# Nanobody design against an ABM domain-containing protein

The target was an ABM domain-containing protein, possibly a single domain of it, and the binder was a nanobody. All structures and binding outcomes described here were computed, and none was measured in an assay.

Target sequence: MKFVQIIDFETERLDEMEQLLEGARQRMEGQEGGPTHRILLKDRDTPGRYLAVIEFESFEEAMRNNERPETSQMAEQLGALCTRAPRFVNCDLVDSRELK

Starting nanobody: EVQLVESGGGLVQPGGSLRLSCAASGRLSDFKMLAWYRQAPGKGRELVAGIIGDEYPKYADSVKGRFTISRDNAKNTLYLQMNSLRPEDTAVYYCAASRENLGFYYLRKEEAYDYWGQGTLVTVSS

Backbone model:
């Protein structure tokens, strides 16, 4: 079953976060595992608040990714850009459909 | 208002086993993050094991393969099974809890936890 993590965070430095994420993606290119899809949402009603929706092939793949030293270093750098500790929701993907 | 109370500490010989218990006065299932920390004499507190939800624990490298964290929501109790104990495991052990899922990075951050027990002493000595 696919696993989805929702990350609720606040930042005033989104451009810097995106640069860090792009660098990490490039370093991980061609490697097996890790996130398979990402959606980044900006809260229209709360300035500076975003939701990241990150998909993994399974919960086990997400946990394997979380054990990587690079992931811990990235989490520390991203955390320094947040105005508060992020909040996480761990989900099983129940359904995903194209409606057009 | 929520209290955490540890028990099960004591004196044990190297290679022995102990099981620590942490009883919650409220519902344990209300906590998204649970952890065991320890503090050896003259050192700061460090993460021993943590769990988010009911699954997939994380362990300090020094205890992997020897310790097992688990939770029993029906009994409102968090456990730490400690096997193959070594003298360097001597410490006061604390349970800690948070109502929010702050992610695995924050398991080792003391500020993530709003609730702490008073600790139980484990002494590993011949």
């Amino acid at each position: 079953m696919k696993f989805v993590q929702i990350i609720d965070f606040e930042t005033e430095r989104l451009d810097e976060m995106e640069q860090l994420l792009e660098g990490a993606r490039q370093r991980m290119e061609g490697q097996e595992g890790g996130p398979t899809h990402r959606i980044l949402l900006k809260d229209r009603d709360t300035p500076g608040r975003y939701l990241a929706v990150i998909e993994f092939e399974s919960f086990e793949e997400a946990m394997r990714n979380n054990e990587r030293p690079e992931t811990s270093q990235m989490a520390e750098q991203l955390g320094a850009l947040c105005t508060r500790a992020p909040r996480f929701v761990n989900c099983d993907l129940v359904d995903s459909r194209e409606l057009k | 208002e929520v209290q955490l109370v540890e028990s099960g500490g004591g004196l044990v010989q190297p290679g022995g086993s102990l099981r620590l218990s942490c009883a919650a006065s409220g519902r344990l299932s209300d906590f998204k993050m649970l952890a065991w920390y320890r503090q050896a004499p003259g050192k700061g507190r460090e993460l021993v094991a943590g769990i988010i939800g009911d699954e997939y624990p994380k362990y300090a490298d020094s205890v992997k393969g020897r310790f097992t964290i688990s939770r029993d929501n029906a009994k409102n109790t968090l456990y730490l099974q400690m096997n193959s104990l070594r003298p360097e495991d001597t410490a006061v052990y604390y349970c800690a809890a948070s109502r929010e899922n702050l992610g695995f990075y924050y398991l080792r951050k003391e500020e993530a936890y709003d609730y702490w027990g008073q600790g139980t002493l484990v002494t590993v000595s011949s």

The modelled site on the target combined helical residues (F59, M63, N65, N66, E67, T71, S72, A75), strand residues (F3, Q5, R87, F88, N90) and loop residues (A85, P86). Numbering runs sequentially along each chain and follows no antibody scheme. Each trial mutated the baseline, meaning the best design so far, and was compared with it.

## Trial 1: N101S+Y105F

Both mutations lay in the binder's CDR3, shortening an amide side chain to serine and removing a tyrosine hydroxyl. The starting nanobody could not be placed reliably on the target, so its contacts were unknown. Introducing N101S+Y105F gave a decline in predicted binding. The variant's placement was also uncertain, leaving no structural explanation.

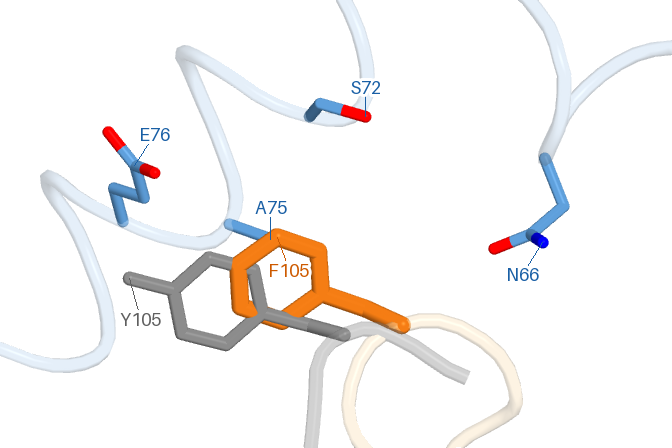
Y105F is shown with the old side chain in gray, the new one in orange, and target N66, S72, A75 and E76 in blue. Only one of the repeated predictions is pictured each time, with dashes for its possible hydrogen bonds; the text counts only contacts that most of the models share.

## Trial 2: L102I+Y106V

Two CDR3 residues with unknown partners became beta-branched aliphatics. L102I+Y106V was predicted to be unfavorable for binding. No dependable pose emerged. Branching near the backbone or loss of the ring could have mattered, but the effects were inseparable.

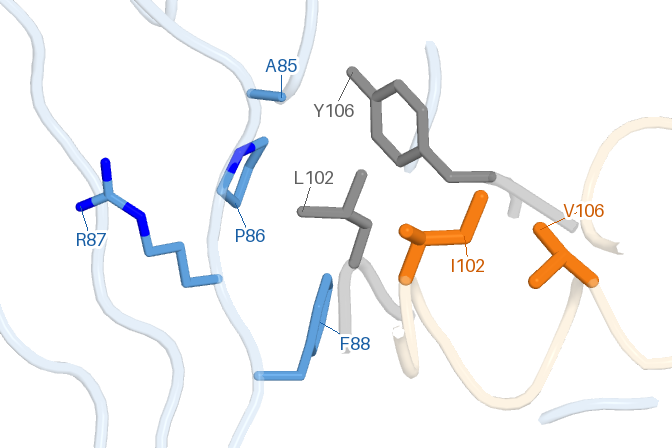
L102I+Y106V is shown with target A85, P86, R87 and F88.

## Trial 3: Y105F

Here the hydroxyl of binder Y105, whose contacts were still undefined, was removed alone. Predicted affinity after Y105F was reduced. The pose remained unresolved, but since the ring was retained, the result suggested that the hydroxyl itself contributed.

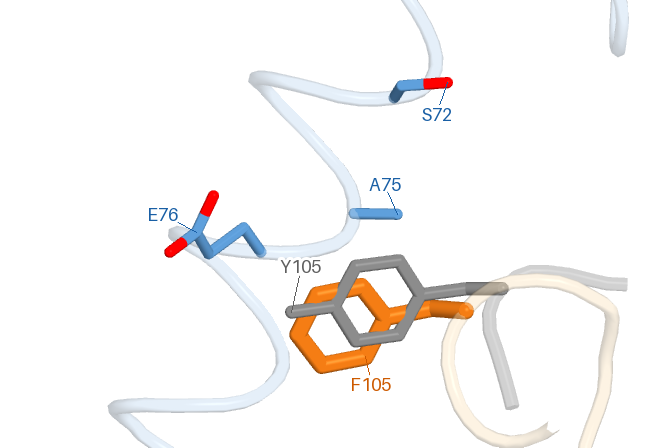
Y105F is shown with target S72, A75 and E76.

## Trial 4: K58Y+E100Y

Tyrosines replaced two charged binder residues, K58 in CDR2 and E100 in CDR3, neither with assignable contacts. K58Y+E100Y was expected to weaken the complex. Without a trustworthy structure, the cost could not be traced to the lost charges or the added bulk.

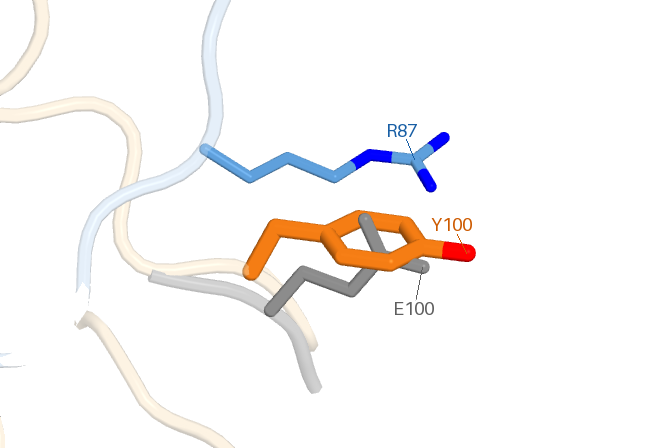
E100Y is shown with target R87.

## Trial 5: L102D+F104L

In the still unplaced CDR3, a leucine became a negatively charged aspartate and a phenylalanine became leucine. Following L102D+F104L, the target was predicted to be bound less well than by the baseline. Loss of hydrophobic surface was a possible cause, though the model was too uncertain to show it.

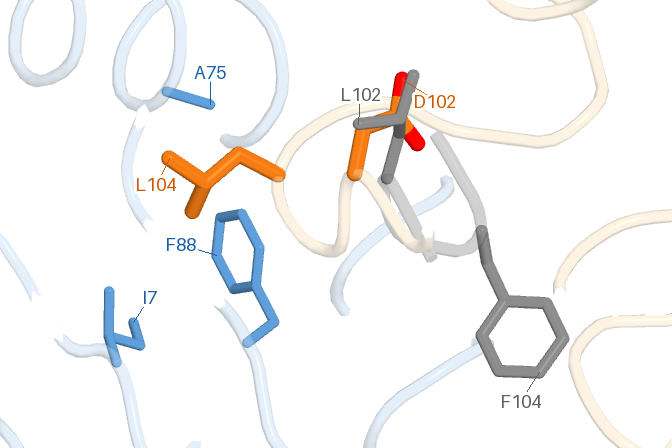
L102D+F104L is shown with target I7, A75 and F88, with the old binder superimposed on the new pose.

## Trial 6: I52H+E100Q

Binder I52 in CDR2 became a more polar histidine, and E100 lost its charge. Neither had known partners. Introducing I52H+E100Q lowered computed binding, again with no reliable geometry to explain why. The starting nanobody remained the baseline.

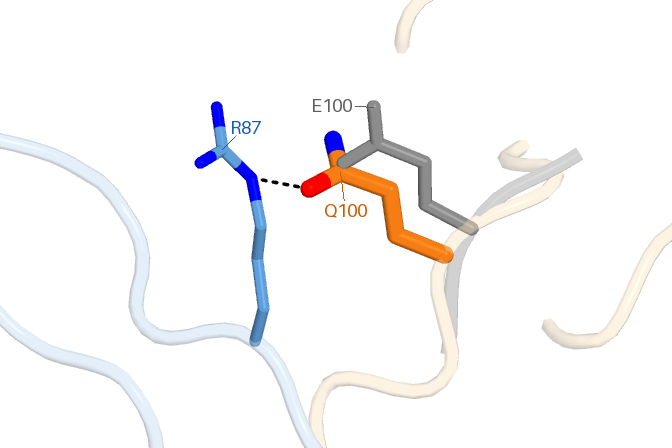
E100Q is shown with target R87.

## Trial 7: L102Y

CDR3 residue L102, its contacts undetermined, became tyrosine. L102Y was favorable for predicted binding and was carried forward.

The nanobody now had a credible pose, with Y102 resting against target A85 and R87, where a loop meets a strand. A flat ring can cover both an alanine methyl and the long side chain of arginine, which probably suited this patch better than leucine did.

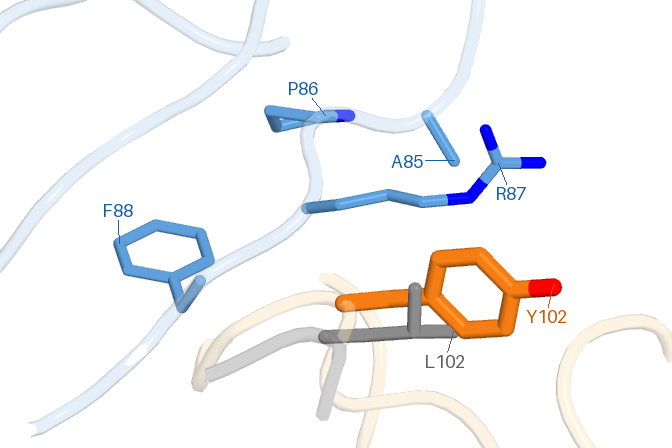
L102Y is shown with target A85, P86, R87 and F88.

## Trial 8: N101Q+Y106T

In the new baseline, CDR3 residue N101 lay against target F88 and shared a backbone-to-backbone hydrogen bond with it, while binder Y106 covered target A85 and P86. Modelled affinity after N101Q+Y106T was sharply reduced.

The variant no longer had a well-defined pose. Lengthening residue 101 may have disturbed the backbone pairing, or threonine may have been too small to replace the ring at 106.

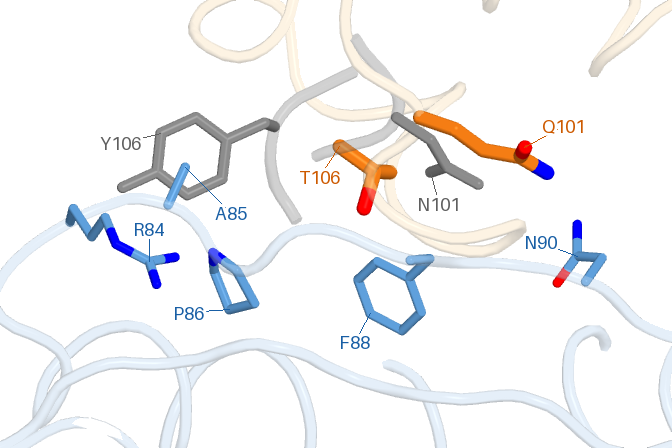
N101Q+Y106T is shown with target R84, A85, P86, F88 and N90.

## Trial 9: Y56Q+F104T

Two binder aromatics faced the helical part of the site: Y56 in CDR2 contacted target M63 and E67, and F104 in CDR3 contacted target N66. Y56Q+F104T was expected to leave the strength of the complex about unchanged, and the baseline was kept.

The smaller polar side chains only grazed those same partners. The thinner contacts did not explain the neutral result, though perhaps neither ring had contributed much in this pose.

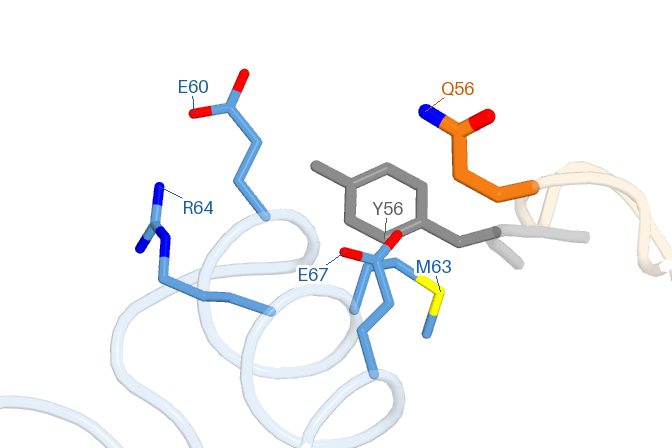
Y56Q is shown with target E60, M63, R64 and E67.

## Trial 10: P57T+F104Y

Binder P57 in CDR2 had no persistent contact with the target, and F104 leaned on target N66. Following P57T+F104Y, the target was predicted to be bound far better than by the baseline, and both mutations were carried forward.

The pose shifted. Y104 reached target M63 as well as N66, while T57 only brushed M63. Binder Y56 gained hydrogen bonds to target Q5 and N66 and packing against F59, whereas binder E55 lost its contact with target M63 and its hydrogen bond to N90. Removing proline may have let CDR2 settle differently, or the tyrosine may have favored the new fit. Neither was tested alone.

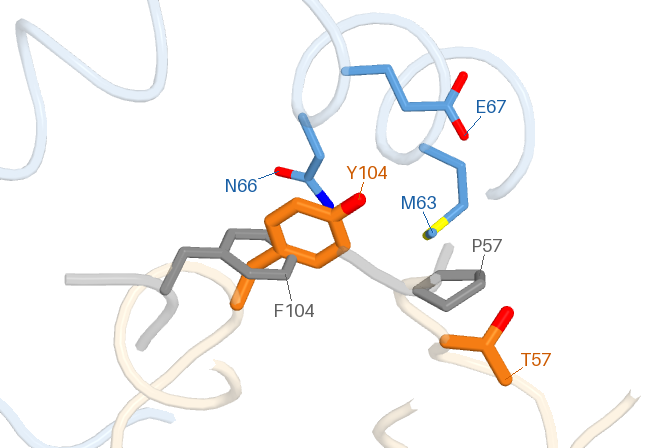
P57T+F104Y is shown with target M63, N66 and E67.

## Trial 11: Y56M+S98G

Binder Y56 now hydrogen-bonded to target Q5 and N66 and lay against F59, M63, N66 and N90. S98 in CDR3 made no lasting target contact. Introducing Y56M+S98G improved predicted binding, and this variant became the baseline.

M56 kept only the contacts with target F59 and M63, and G98 had no regular partner. Binder Y105 gained packing against target S72. Flexible methionine plausibly suited the hydrophobic patch, but glycine could also have helped by letting CDR3 adjust.

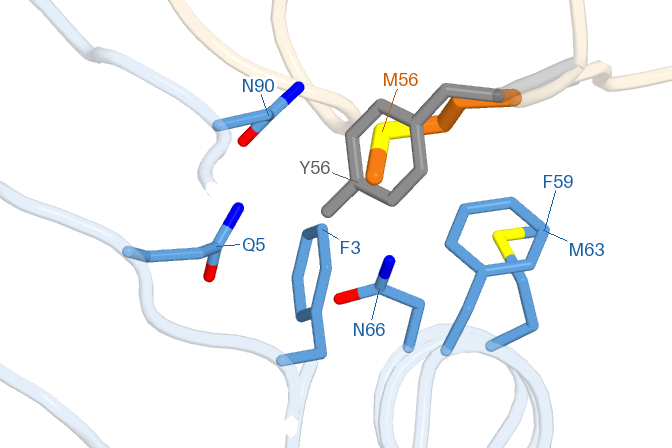
Y56M is shown with target F3, Q5, F59, M63, N66 and N90.

## Trial 12: G103F

G103, in the middle of CDR3, made only glancing contact with target F88. G103F was predicted to be strongly unfavorable for binding.

The nanobody could no longer be placed with confidence. The loop probably needed either the small size of glycine or its unusual backbone freedom. A nearby target aromatic did not imply room for another ring.

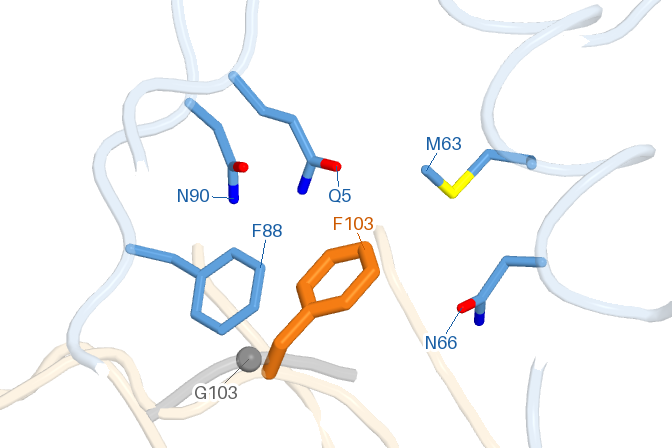
G103F is shown with target Q5, M63, N66, F88 and N90.

## Trial 13: M56Y+G98A

Binder M56, seated on target F59 and M63, returned to tyrosine, while G98, with no stable target contact, gained a methyl group. Computed affinity after M56Y+G98A was reduced.

Y56 recovered its hydrogen bonds to target Q5 and N66, and binder E100 gained contact with target R87. However, binder Y104 lost its packing against target M63, and Y105 against target S72. The added hydrogen bonds apparently did not make up for poorer CDR3 seating. Positions 56 and 98 again changed together, so either could have been responsible.

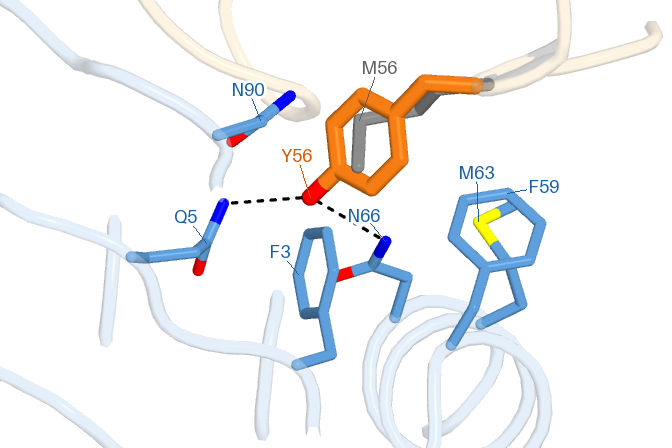
M56Y is shown with target F3, Q5, F59, M63, N66 and N90.

## Trial 14: Y102L

Binder Y102, lying across target A85 and R87, reverted to leucine. Y102L was expected to weaken the complex.

Leucine merely skimmed the target from A85 to F88. This agreed with trial 7 in a different background and supported the inference that the broad tyrosine side chain supplied useful packing.

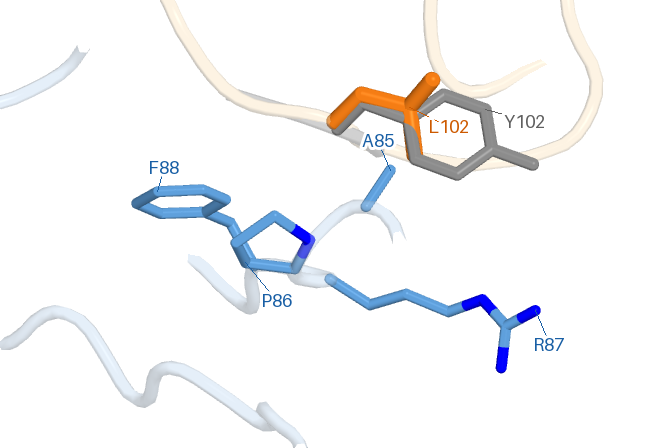
Y102L is shown with target A85, P86, R87 and F88.

## Trial 15: Y104Q+Y105T

Binder Y104 contacted target M63 and N66. Its neighbor Y105 hydrogen-bonded to the backbone of target N66 and nestled among N66, T71, S72 and A75. Following Y104Q+Y105T, the target was predicted to be bound far less well than by the baseline.

Q104 kept contact with target N66 and hydrogen-bonded to it but lost M63, while T105 scarcely reached S72 and A75. The likely cost was the loss of aromatic coverage of the helical surface, together with the bond to its backbone.

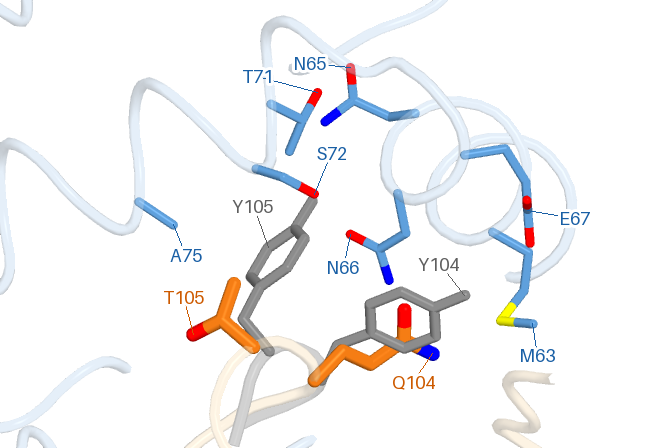
Y104Q+Y105T is shown with target M63, N65, N66, E67, T71, S72 and A75.

## Trial 16: Y104L+Y105H

The same tyrosines, whose target contacts ran from M63 to A75, became leucine and histidine. Introducing Y104L+Y105H gave a decline in modelled binding.

L104 retained target M63 and N66. H105 contacted target A75 and E76 and hydrogen-bonded to E76, but lost N66, T71 and S72. Binder M56 gained target F3 and N90, and binder Y106 gained target P86. Preserved packing at 104 may explain why the decline was milder than in trial 15, while the new contacts apparently could not replace those of Y105.

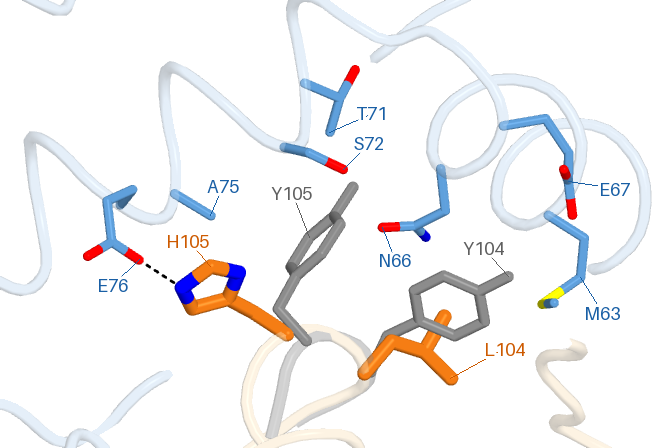
Y104L+Y105H is shown with target M63, N66, E67, T71, S72, A75 and E76.

## Trial 17: N101V+Y102L

Binder N101 lay against target F88 and hydrogen-bonded to its backbone through both main chain and side chain. Binder Y102 covered target A85 and R87. N101V+Y102L was unfavorable for predicted binding.

V101 kept the backbone pairing and packing but could not form the side-chain bond. L102 held only target A85, and binder Y106 gained target P86. Because Y102L alone had already been unfavorable, any separate cost of valine remained unclear.

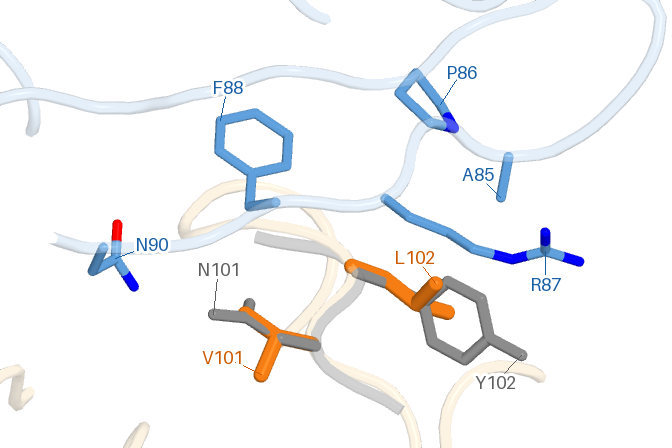
N101V+Y102L is shown with target A85, P86, R87, F88 and N90.

## The final design and what the predictions favored

The best design came from trial 11 and carried Y56M+P57T+S98G+L102Y+F104Y. Its predicted binding was far better than that of the start, and its interface was modelled with confidence.

Final nanobody: EVQLVESGGGLVQPGGSLRLSCAASGRLSDFKMLAWYRQAPGKGRELVAGIIGDEMTKYADSVKGRFTISRDNAKNTLYLQMNSLRPEDTAVYYCAAGRENYGYYYLRKEEAYDYWGQGTLVTVSS

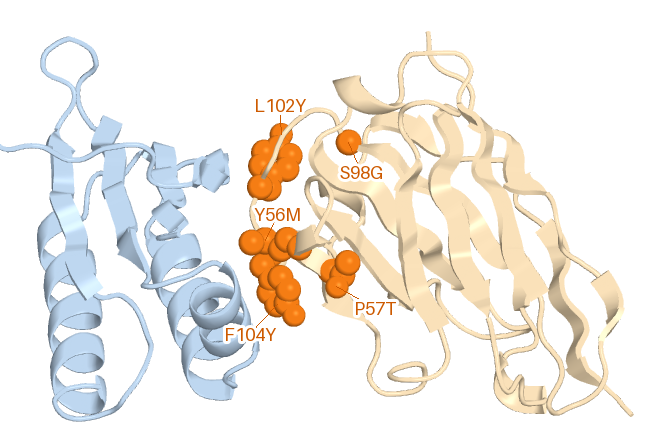
The whole final complex is shown with the target in pale blue, the binder in pale orange, and side chains that differ from the start as orange spheres.

The predictions favored a tyrosine-rich CDR3 spanning both parts of the site. On the strand and loop side, binder Y102 covered target A85 and R87, the best-supported preference because it was tested alone in both directions. Binder N101 supplied a short amide that bonded to the backbone of target F88, and binder Y106 added a ring against target A85, although these two were only changed in pairs.

On the helical side, the models favored tyrosine at binder position 105, with its ring against target T71, S72 and A75 and a hydrogen bond to the N66 backbone. Tyrosine at 104 covered target M63 and N66. From CDR2, M56 offered a flexible hydrophobic side chain to target F59 and M63, with binder E55 also against F59. Y104 was favored together with T57, and M56 together with G98, so those preferences applied to the pairs.

The predictions argued against a bulky residue in place of G103, leucine at 102, removal of the Y105 hydroxyl, and trading the packing of the CDR3 tyrosines for new hydrogen bonds.